The target is a class I SAM-dependent methyltransferase, possibly just one domain of it: MTKDWLDWHRDYDRPDSALSRRLVEVRRLIVEALDTAPPGPLRAISLCAGQGRDLVPVLAAHPRGGEVTARLVELDPRNTEVARRAVAEAGLTGVEVVTDDAAVTDRYADLAPADLVLACGVFGNISDEDIRSTVRHCASLCATGGTVLWTRHRREPDLVPAICDWFAEEGFEPVAVSSPADGVGVGAHRFTGPPRPLARGARMFEFVGYDEVERR

The starting design is a 92-residue minibinder: GISLDEFLEAAKEAFEEVKKELEDLYRNVQIDEMFLSFEDFLNVVYEEFEKQGFAKIASREDFKELAQKAPDNPEEIKKAFEEFLEKIRKKA

Co-folded model of the target and the binder:
Amino acid sequence: MTKDWLDWHRDYDRPDSALSRRLVEVRRLIVEALDTAPPGPLRAISLCAGQGRDLVPVLAAHPRGGEVTARLVELDPRNTEVARRAVAEAGLTGVEVVTDDAAVTDRYADLAPADLVLACGVFGNISDEDIRSTVRHCASLCATGGTVLWTRHRREPDLVPAICDWFAEEGFEPVAVSSPADGVGVGAHRFTGPPRPLARGARMFEFVGYDEVERR
Amino acid sequence: GISLDEFLEAAKEAFEEVKKELEDLYRNVQIDEMFLSFEDFLNVVYEEFEKQGFAKIASREDFKELAQKAPDNPEEIKKAFEEFLEKIRKKA
């Protein structure tokens, strides 16, 4: 019987999976951003960083990794536990992992504007209105000449083109956007506008999830 | 090889394991990962479908279209997948 070929489970250990290909592309774009950044100290922010599988291995391996001061904000302490171990094992003394709500701008006030901002695994989990709001806040999180990276599924309606337009409206130029043939949305955009102050005490997005009252 | 009907029943059965993962991702508000997990499952099904010699009945693009139009919750994804398999069976 053919059932054994479908003994399937999702994880990053499957190199041909869409999730793994997304990770590879994000890591490649992080490398490119580090390669092209001006000399000197760099700042990085990761929204909803999970276990840091995108940023931490790149910083560990990259010649400029030691020049980066970074903050990874993730709500789930199980994920931040793993991320902190990876950071410590890699010797990345400039990288801080924070267990907190990534949607609140105050988390980034002393690190913004940053040379690199990651919003990977975010835009598929929030409303369209909140994607646009977060893109607008990216203009305050990201330094002029810096790069924002993001991911989103391409399930219909494919929002990737609209997200690219929203970045353009806020003063970003596209650096790379995955094609529809790749099956997953990955985008990198360079901020070319003047510095914008980060609004304090603002909420950029809320995750789409169950309302505790409605579940009862 | 196996017959198309045996293949389609095996695919339905395999989906029940995938559905458990989709439900977990849905509950944890990991919607991107849910859609990517379903897409990956369909790619695996198509690879075996083609290997068994059924590719004249439905193409890789047919499987890709199902992933791109996936409903936003696991129960509806199940229905869409089973309807897709039934269309394949009727074309044969």

The site combines helices and loops. The binder's first helix lies against target Trp5, Leu6, Trp8 and Arg10. Its second helix meets target Ala18, Leu19 and Arg22 and reaches the loops carrying Gly124, Asn125 and His153, while the end of its third helix sits by target Arg155 and Glu156.

Every structure and binding effect described here is computed, not measured. Each variant is built on and compared with the best design so far, called the reference. Mutations are always in the binder.

Consider Val18Leu + Leu36Asp, which is predicted to leave binding about the same. In the first helix, Val18 rests on target Trp8, whereas leucine finds no lasting contact. In the second, Asp36 keeps the old leucine's contacts with target Ala18 and Leu19 and turns its packing against Arg22 into a salt bridge. Gains and losses may cancel, and the starting design remains the reference.

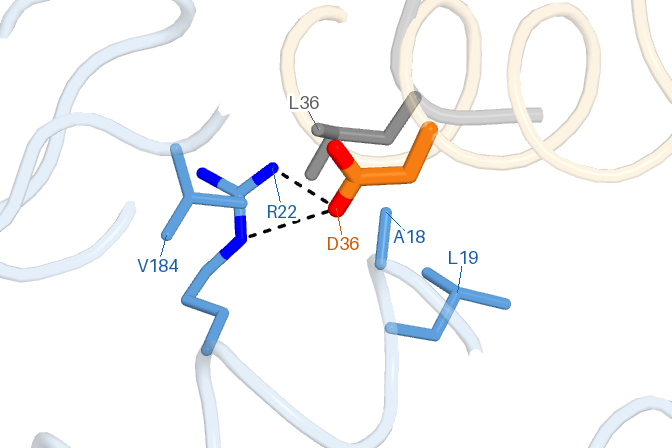
Leu36Asp, with the old side chain in gray, the new one in orange, and target Ala18, Leu19, Arg22 and Val184 in blue. These views use one predicted model apiece and draw its polar contacts as dashes; a bond that most other predictions lack is treated as absent in the text.

As a variant of the reference, Gln30Glu + Ala70Asp is predicted to be a weaker binder. Both positions lie in loops: Gln30 grazes target Asn125, and the backbone of Ala70 hydrogen-bonds to target Arg155. With the added negative charges, the binder cannot be placed reliably, so there are no new contacts to interpret and neither mutation can be singled out. Both are dropped.

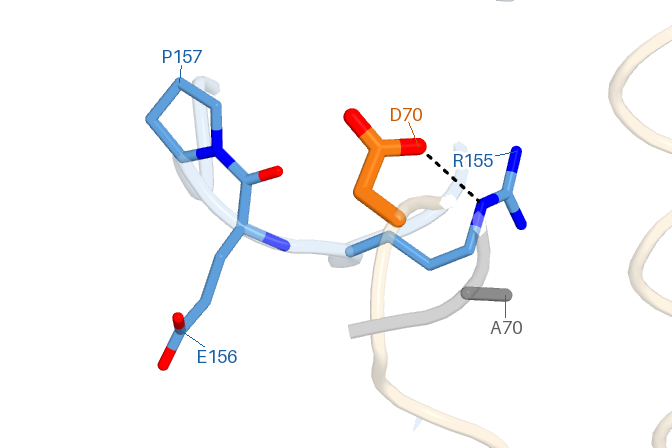
Ala70Asp beside target Arg155, Glu156 and Pro157.

Grafting Val18Phe + Glu39Leu onto the reference improves its predicted grip on the target. Phe18 does not hold valine's contact with target Trp8 in this model, although binder Val44 now settles against that ring. In the second helix, Glu39 brushes target Ala18 and Gly183, and leucine brushes Asp182 and Gly183. Removing a negative charge near Asp182 may help, but the contacts are faint and the credit cannot be divided. The pair is carried forward.

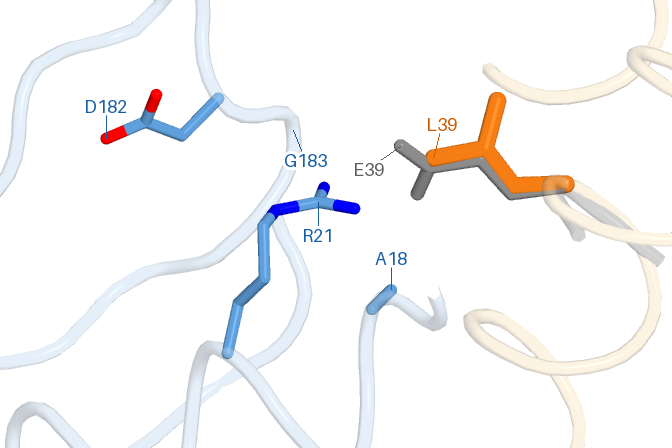
Glu39Leu with target Ala18, Arg21, Asp182 and Gly183.

Gln30Asn leaves the binder's modelled hold tighter than that of the reference. The loop residue keeps its amide, loses a methylene group, and still only skims target Asn125. Nearby, the backbone of binder Asp32 gains a hydrogen bond to Asn125 and binder Leu36 meets target His153, while their respective contacts with target Arg152 and Val184 disappear. The shorter side chain may act indirectly, by adjusting how the second helix sits. Asn30 joins the reference.

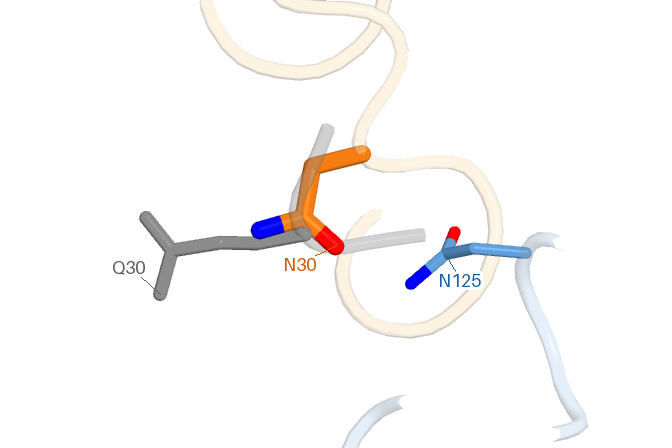
Gln30Asn next to target Asn125.

The predicted consequence of Ile2Glu is essentially preserved binding. This residue near the binder's amino terminus touches target Thr2 in the starting design, but has no stable partner in the current reference, and glutamate finds none either. A loosely engaged tail plausibly cares little whether it is greasy or charged. Ile2 stays.

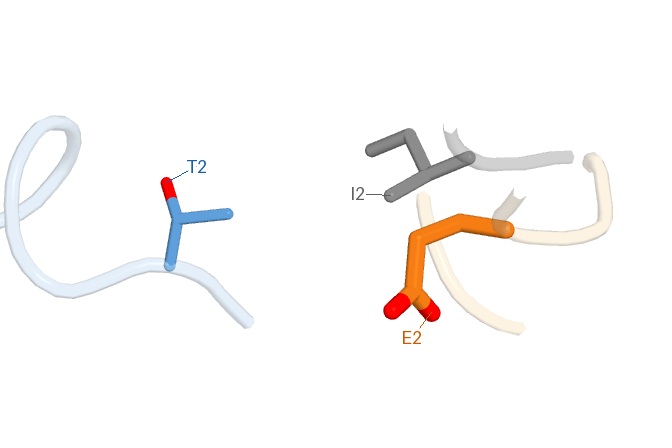
Ile2Glu near target Thr2.

Take Leu39His + Val44Ser, which is expected to worsen binding. In the reference, these second-helix residues sit against target Gly183 and Trp8, respectively. Histidine makes only glancing contact with target Ala18 and Arg21, and serine with Arg14. Giving up nonpolar packing for polar groups without firm partners is a likely cost, though either mutation could be responsible. Neither is kept.

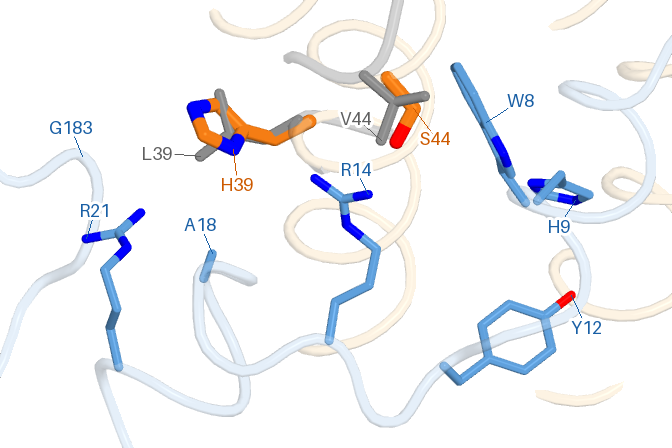
Leu39His + Val44Ser with target residues including Trp8, Arg14, Ala18, Arg21 and Gly183.

Compared with the reference, Ile31Ser is a weaker binder in the prediction. At the start of the second helix, both residues hydrogen-bond to target Asn125 through the backbone. With serine, however, the binder shifts, gaining polar contacts but losing the packing of its Glu21, Tyr26 and Leu39 against target Tyr12, Val213 and Gly183. Isoleucine's bulk may help set the binder's orientation, and it is retained.

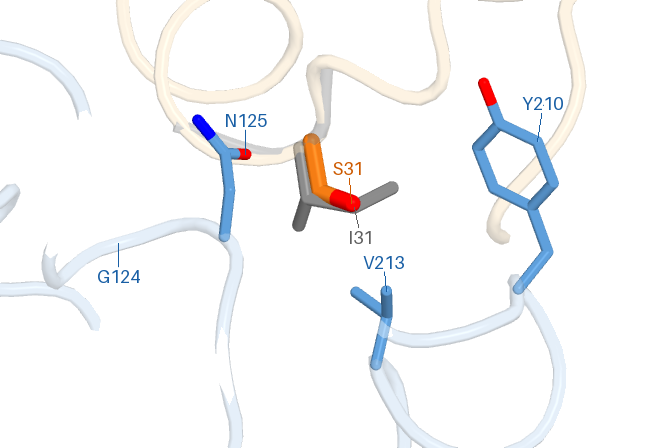
Ile31Ser among target Gly124, Asn125, Tyr210 and Val213.

Putting Asp32Ser into the reference greatly loosens its computed grip. From the second helix, Asp32 forms a salt bridge with target Arg22, nestles against Gly124 and His153, and hydrogen-bonds to the His153 backbone, while its own backbone bonds to Asn125. The serine variant yields no trustworthy bound arrangement. A short, neutral hydroxyl probably cannot replace the carboxylate that ties these parts of the site together, so Asp32 stays.

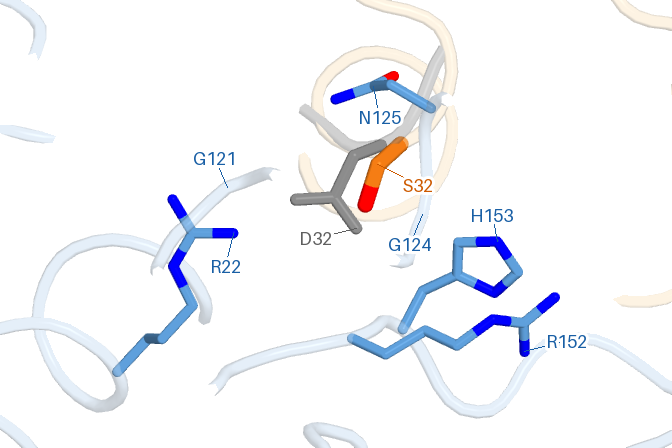
Asp32Ser surrounded by target Arg22, Gly121, Gly124, Asn125, Arg152 and His153.

Pro71Gln + Asp72Asn leaves the predicted hold looser. Both original loop residues lie at the fringe of target Arg155. Gln71 remains there, Asn72 gains a hydrogen bond to it, and binder Gln68 adds contacts too. Yet the binder moves, and its Val29 and Leu36 lose their packing on target Tyr210 and Ala18. Losing proline's rigidity or a negative charge near arginine might outweigh the new bonds. The pair is set aside.

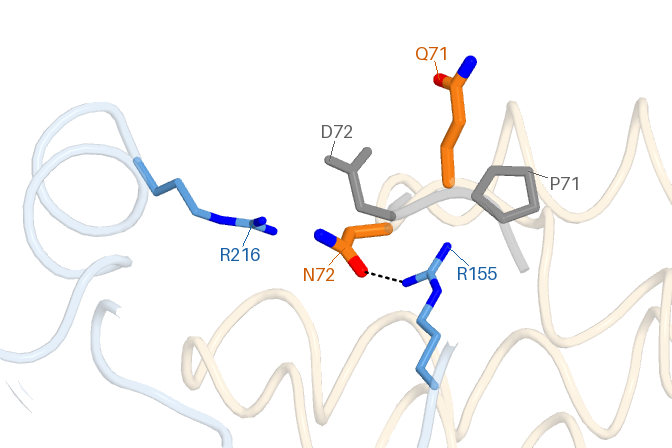
Pro71Gln + Asp72Asn with target Arg155 and Arg216.

The computed result of Val44Ile is largely unchanged binding. Valine and isoleucine are both branched and hydrophobic, and both lean from the second helix onto target Trp8. The extra carbon appears to fit without adding anything useful, so the reference keeps valine.

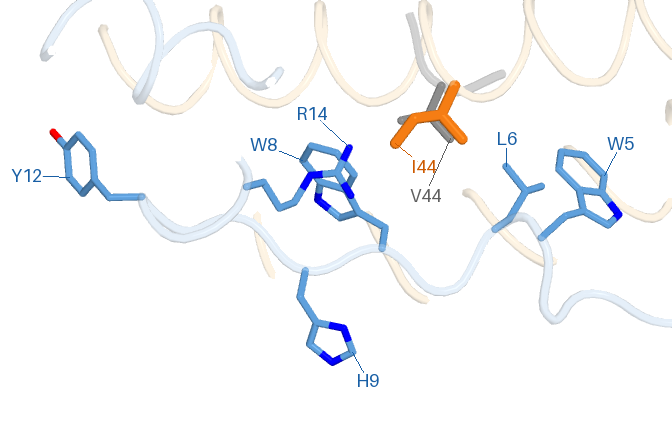
Val44Ile with target Trp5, Leu6, Trp8, His9, Tyr12 and Arg14.

Consider Ala11Leu, which has little effect on predicted binding. In the first helix, alanine scarcely reaches target Trp5, while the longer leucine packs against it. Elsewhere, binder Glu21 loses contact with target Tyr12, and binder Lys64 loses a hydrogen bond to the backbone of target Ala181. These losses may offset the new packing, and the mutation is not adopted.

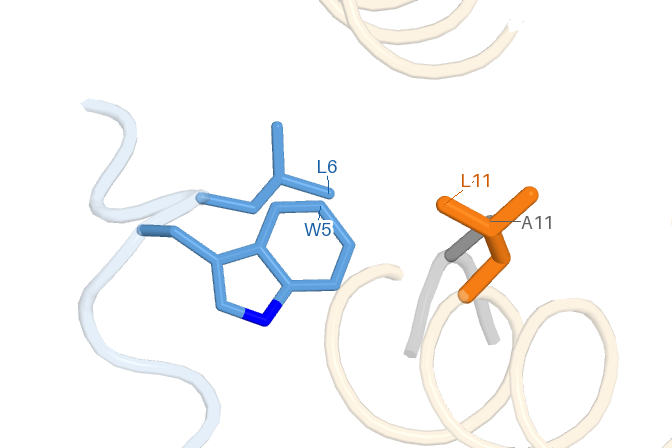
Ala11Leu beside target Trp5 and Leu6.

As a variant of the reference, Asn30Tyr is expected to bind more weakly. Asparagine lightly touches target Asn125, and tyrosine extends toward Asp76 and Asn79 as well without engaging any of them firmly. Binder Ala14 also loses contact with target Trp5. The contacts offer no clear cause, but a loop that prefers a compact residue would fit asparagine's advantage over both glutamine and tyrosine. Asn30 remains.

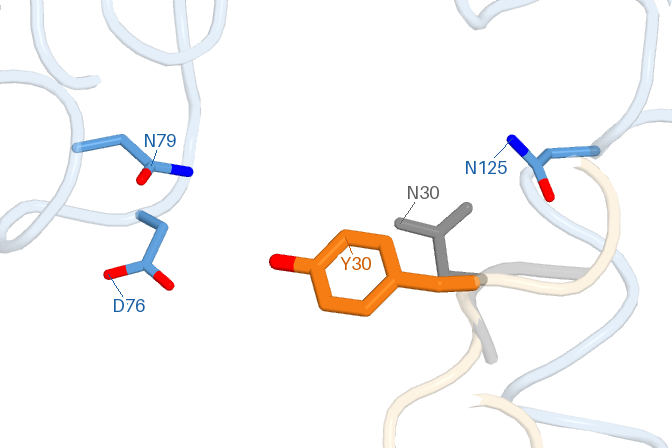
Asn30Tyr with target Asp76, Asn79 and Asn125.

Grafting Leu36Ile onto the reference strengthens its modelled grip. Isoleucine keeps leucine's contacts with target Ala18, Leu19, Arg22 and His153 and adds Val184. A helical turn away, binder Asp40 gains a hydrogen bond to the backbone of target Leu19, although some packing on target Trp5 and Tyr210 is lost. Since the side chains are isomers, the benefit probably comes from shape, with branching nearer the backbone suiting this patch. Ile36 is carried forward.

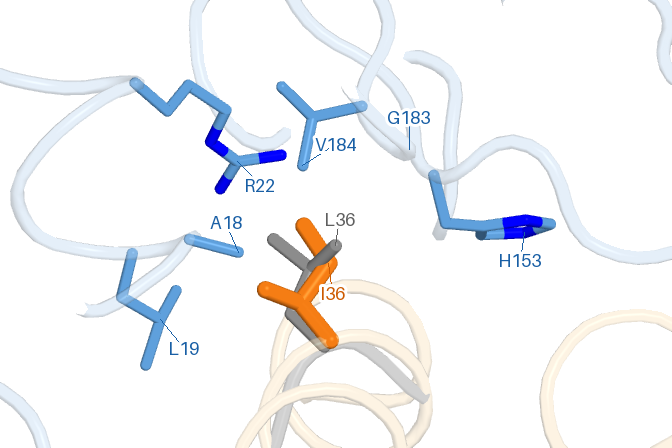
Leu36Ile among target Ala18, Leu19, Arg22, His153, Gly183 and Val184.

Ile31Thr + Ile36Glu leaves the predicted hold far looser than that of the reference. Thr31 still hydrogen-bonds to target Asn125 and adds packing on Gly124 and Tyr210. Glu36 loses target His153 but forms a salt bridge with Arg22. Meanwhile binder Asp32 loses its own bridge to Arg22 and its links to target Gly124 and Asn125, picking up Thr151 and Arg152 instead.

Glutamate may be competing with Asp32 for the arginine. Charge alone seems an incomplete explanation, since the shorter Asp36 is tolerated in an earlier pair, and losing Ile31 may contribute, as Ile31Ser suggests. Both mutations are discarded.

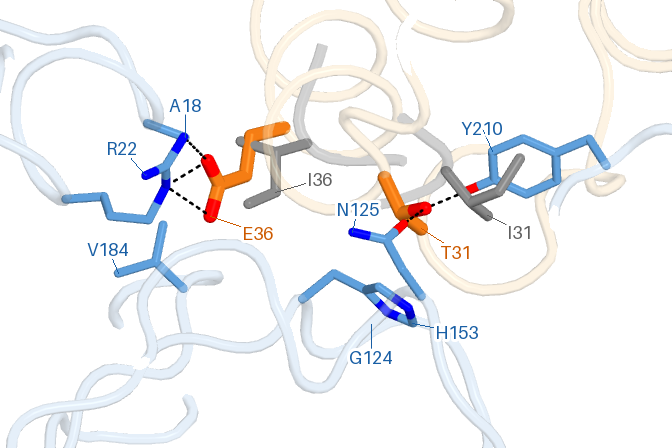
Ile31Thr + Ile36Glu with target residues including Arg22, Gly124, Asn125, His153 and Tyr210.

The expected consequence of Glu33Gln is about the same binding. Although this second-helix glutamate pairs with target Arg22 in the starting design, in the reference it rests on target Leu19. Glutamine is similar in size and does the same, suggesting that the charge is dispensable here. The reference is unchanged.

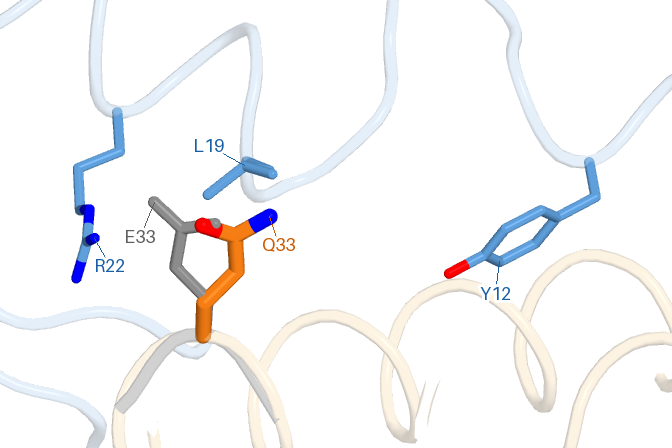
Glu33Gln beside target Tyr12, Leu19 and Arg22.

Take Glu48Arg, which leaves computed binding roughly where it is. Glutamate in the second helix lies against target Trp5, whereas arginine only grazes target Asp4. That the design tolerates both a reversed charge and the lost packing suggests this position contributes little. Glu48 stays.

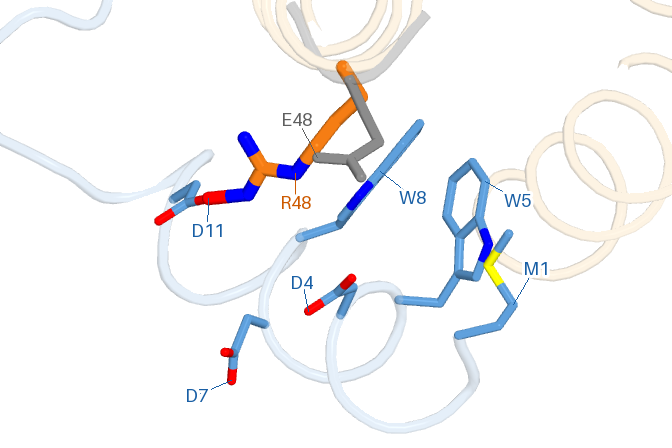
Glu48Arg with target residues including Asp4, Trp5, Asp7 and Trp8.

Set against the reference, Val29Asn + Gln68Arg is predicted to be about as effective a binder. In the loop, valine's faint contacts with target Asn125, Gly209, Tyr210 and Val213 give way to asparagine packing on Gly209. In the third helix, Arg68 keeps the backbone hydrogen bond to target Glu156 and adds packing and a salt bridge with it. These bring no clear gain, perhaps because pairing charges means giving up favorable contact with water. The pair is not kept.

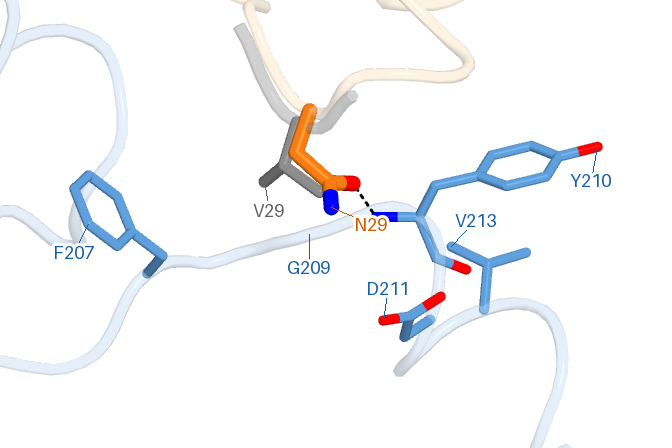
Val29Asn near target Phe207, Gly209, Tyr210, Asp211 and Val213.

The best design overall carries Val18Phe + Gln30Asn + Leu36Ile + Glu39Leu and is predicted to bind far better than the start, with a confidently modelled interface. Its sequence is: GISLDEFLEAAKEAFEEFKKELEDLYRNVNIDEMFISFLDFLNVVYEEFEKQGFAKIASREDFKELAQKAPDNPEEIKKAFEEFLEKIRKKA

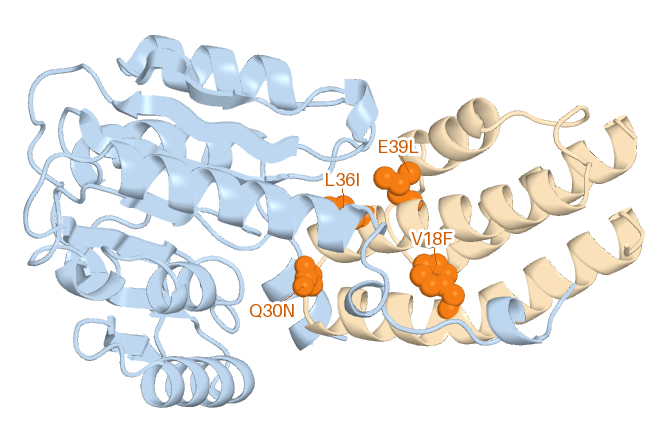
The final complex, with the target in pale blue, the binder in pale orange, and the side chains that differ from the start as orange spheres.

For this target, the predictions favor a binder anchored through its second helix. Position 32 calls for aspartate, placed to pair with target Arg22 and hydrogen-bond to His153 and Asn125. Position 36 does best with isoleucine against target Ala18, Leu19, Arg22, His153 and Val184. Just before these, a compact asparagine at 30 and a bulky isoleucine at 31 are preferred, possibly because they help seat the helix.

The favored design also has nonpolar side chains around target Trp8: valine at 44, where isoleucine serves equally well, and phenylalanine at 18, which does reach that ring in the final model. Binder Leu39 lies on target Gly183, though its benefit cannot be separated from that of Phe18. Binder Glu21, Phe35 and Asp40 contact the target in both the starting and final designs, but their importance is untested. Positions 2, 11, 33 and 48 tolerate the substitutions tried, as do 29 and 68 together.

The predictions argue against serine at 31 or 32 and tyrosine at 30. With less certainty about which mutation is to blame, they also disfavor Thr31 with Glu36, His39 with Ser44, Glu30 with Asp70, and Gln71 with Asn72. An added salt bridge or hydrogen bond does not by itself promise stronger predicted binding, especially if it comes at the expense of the network around binder Asp32.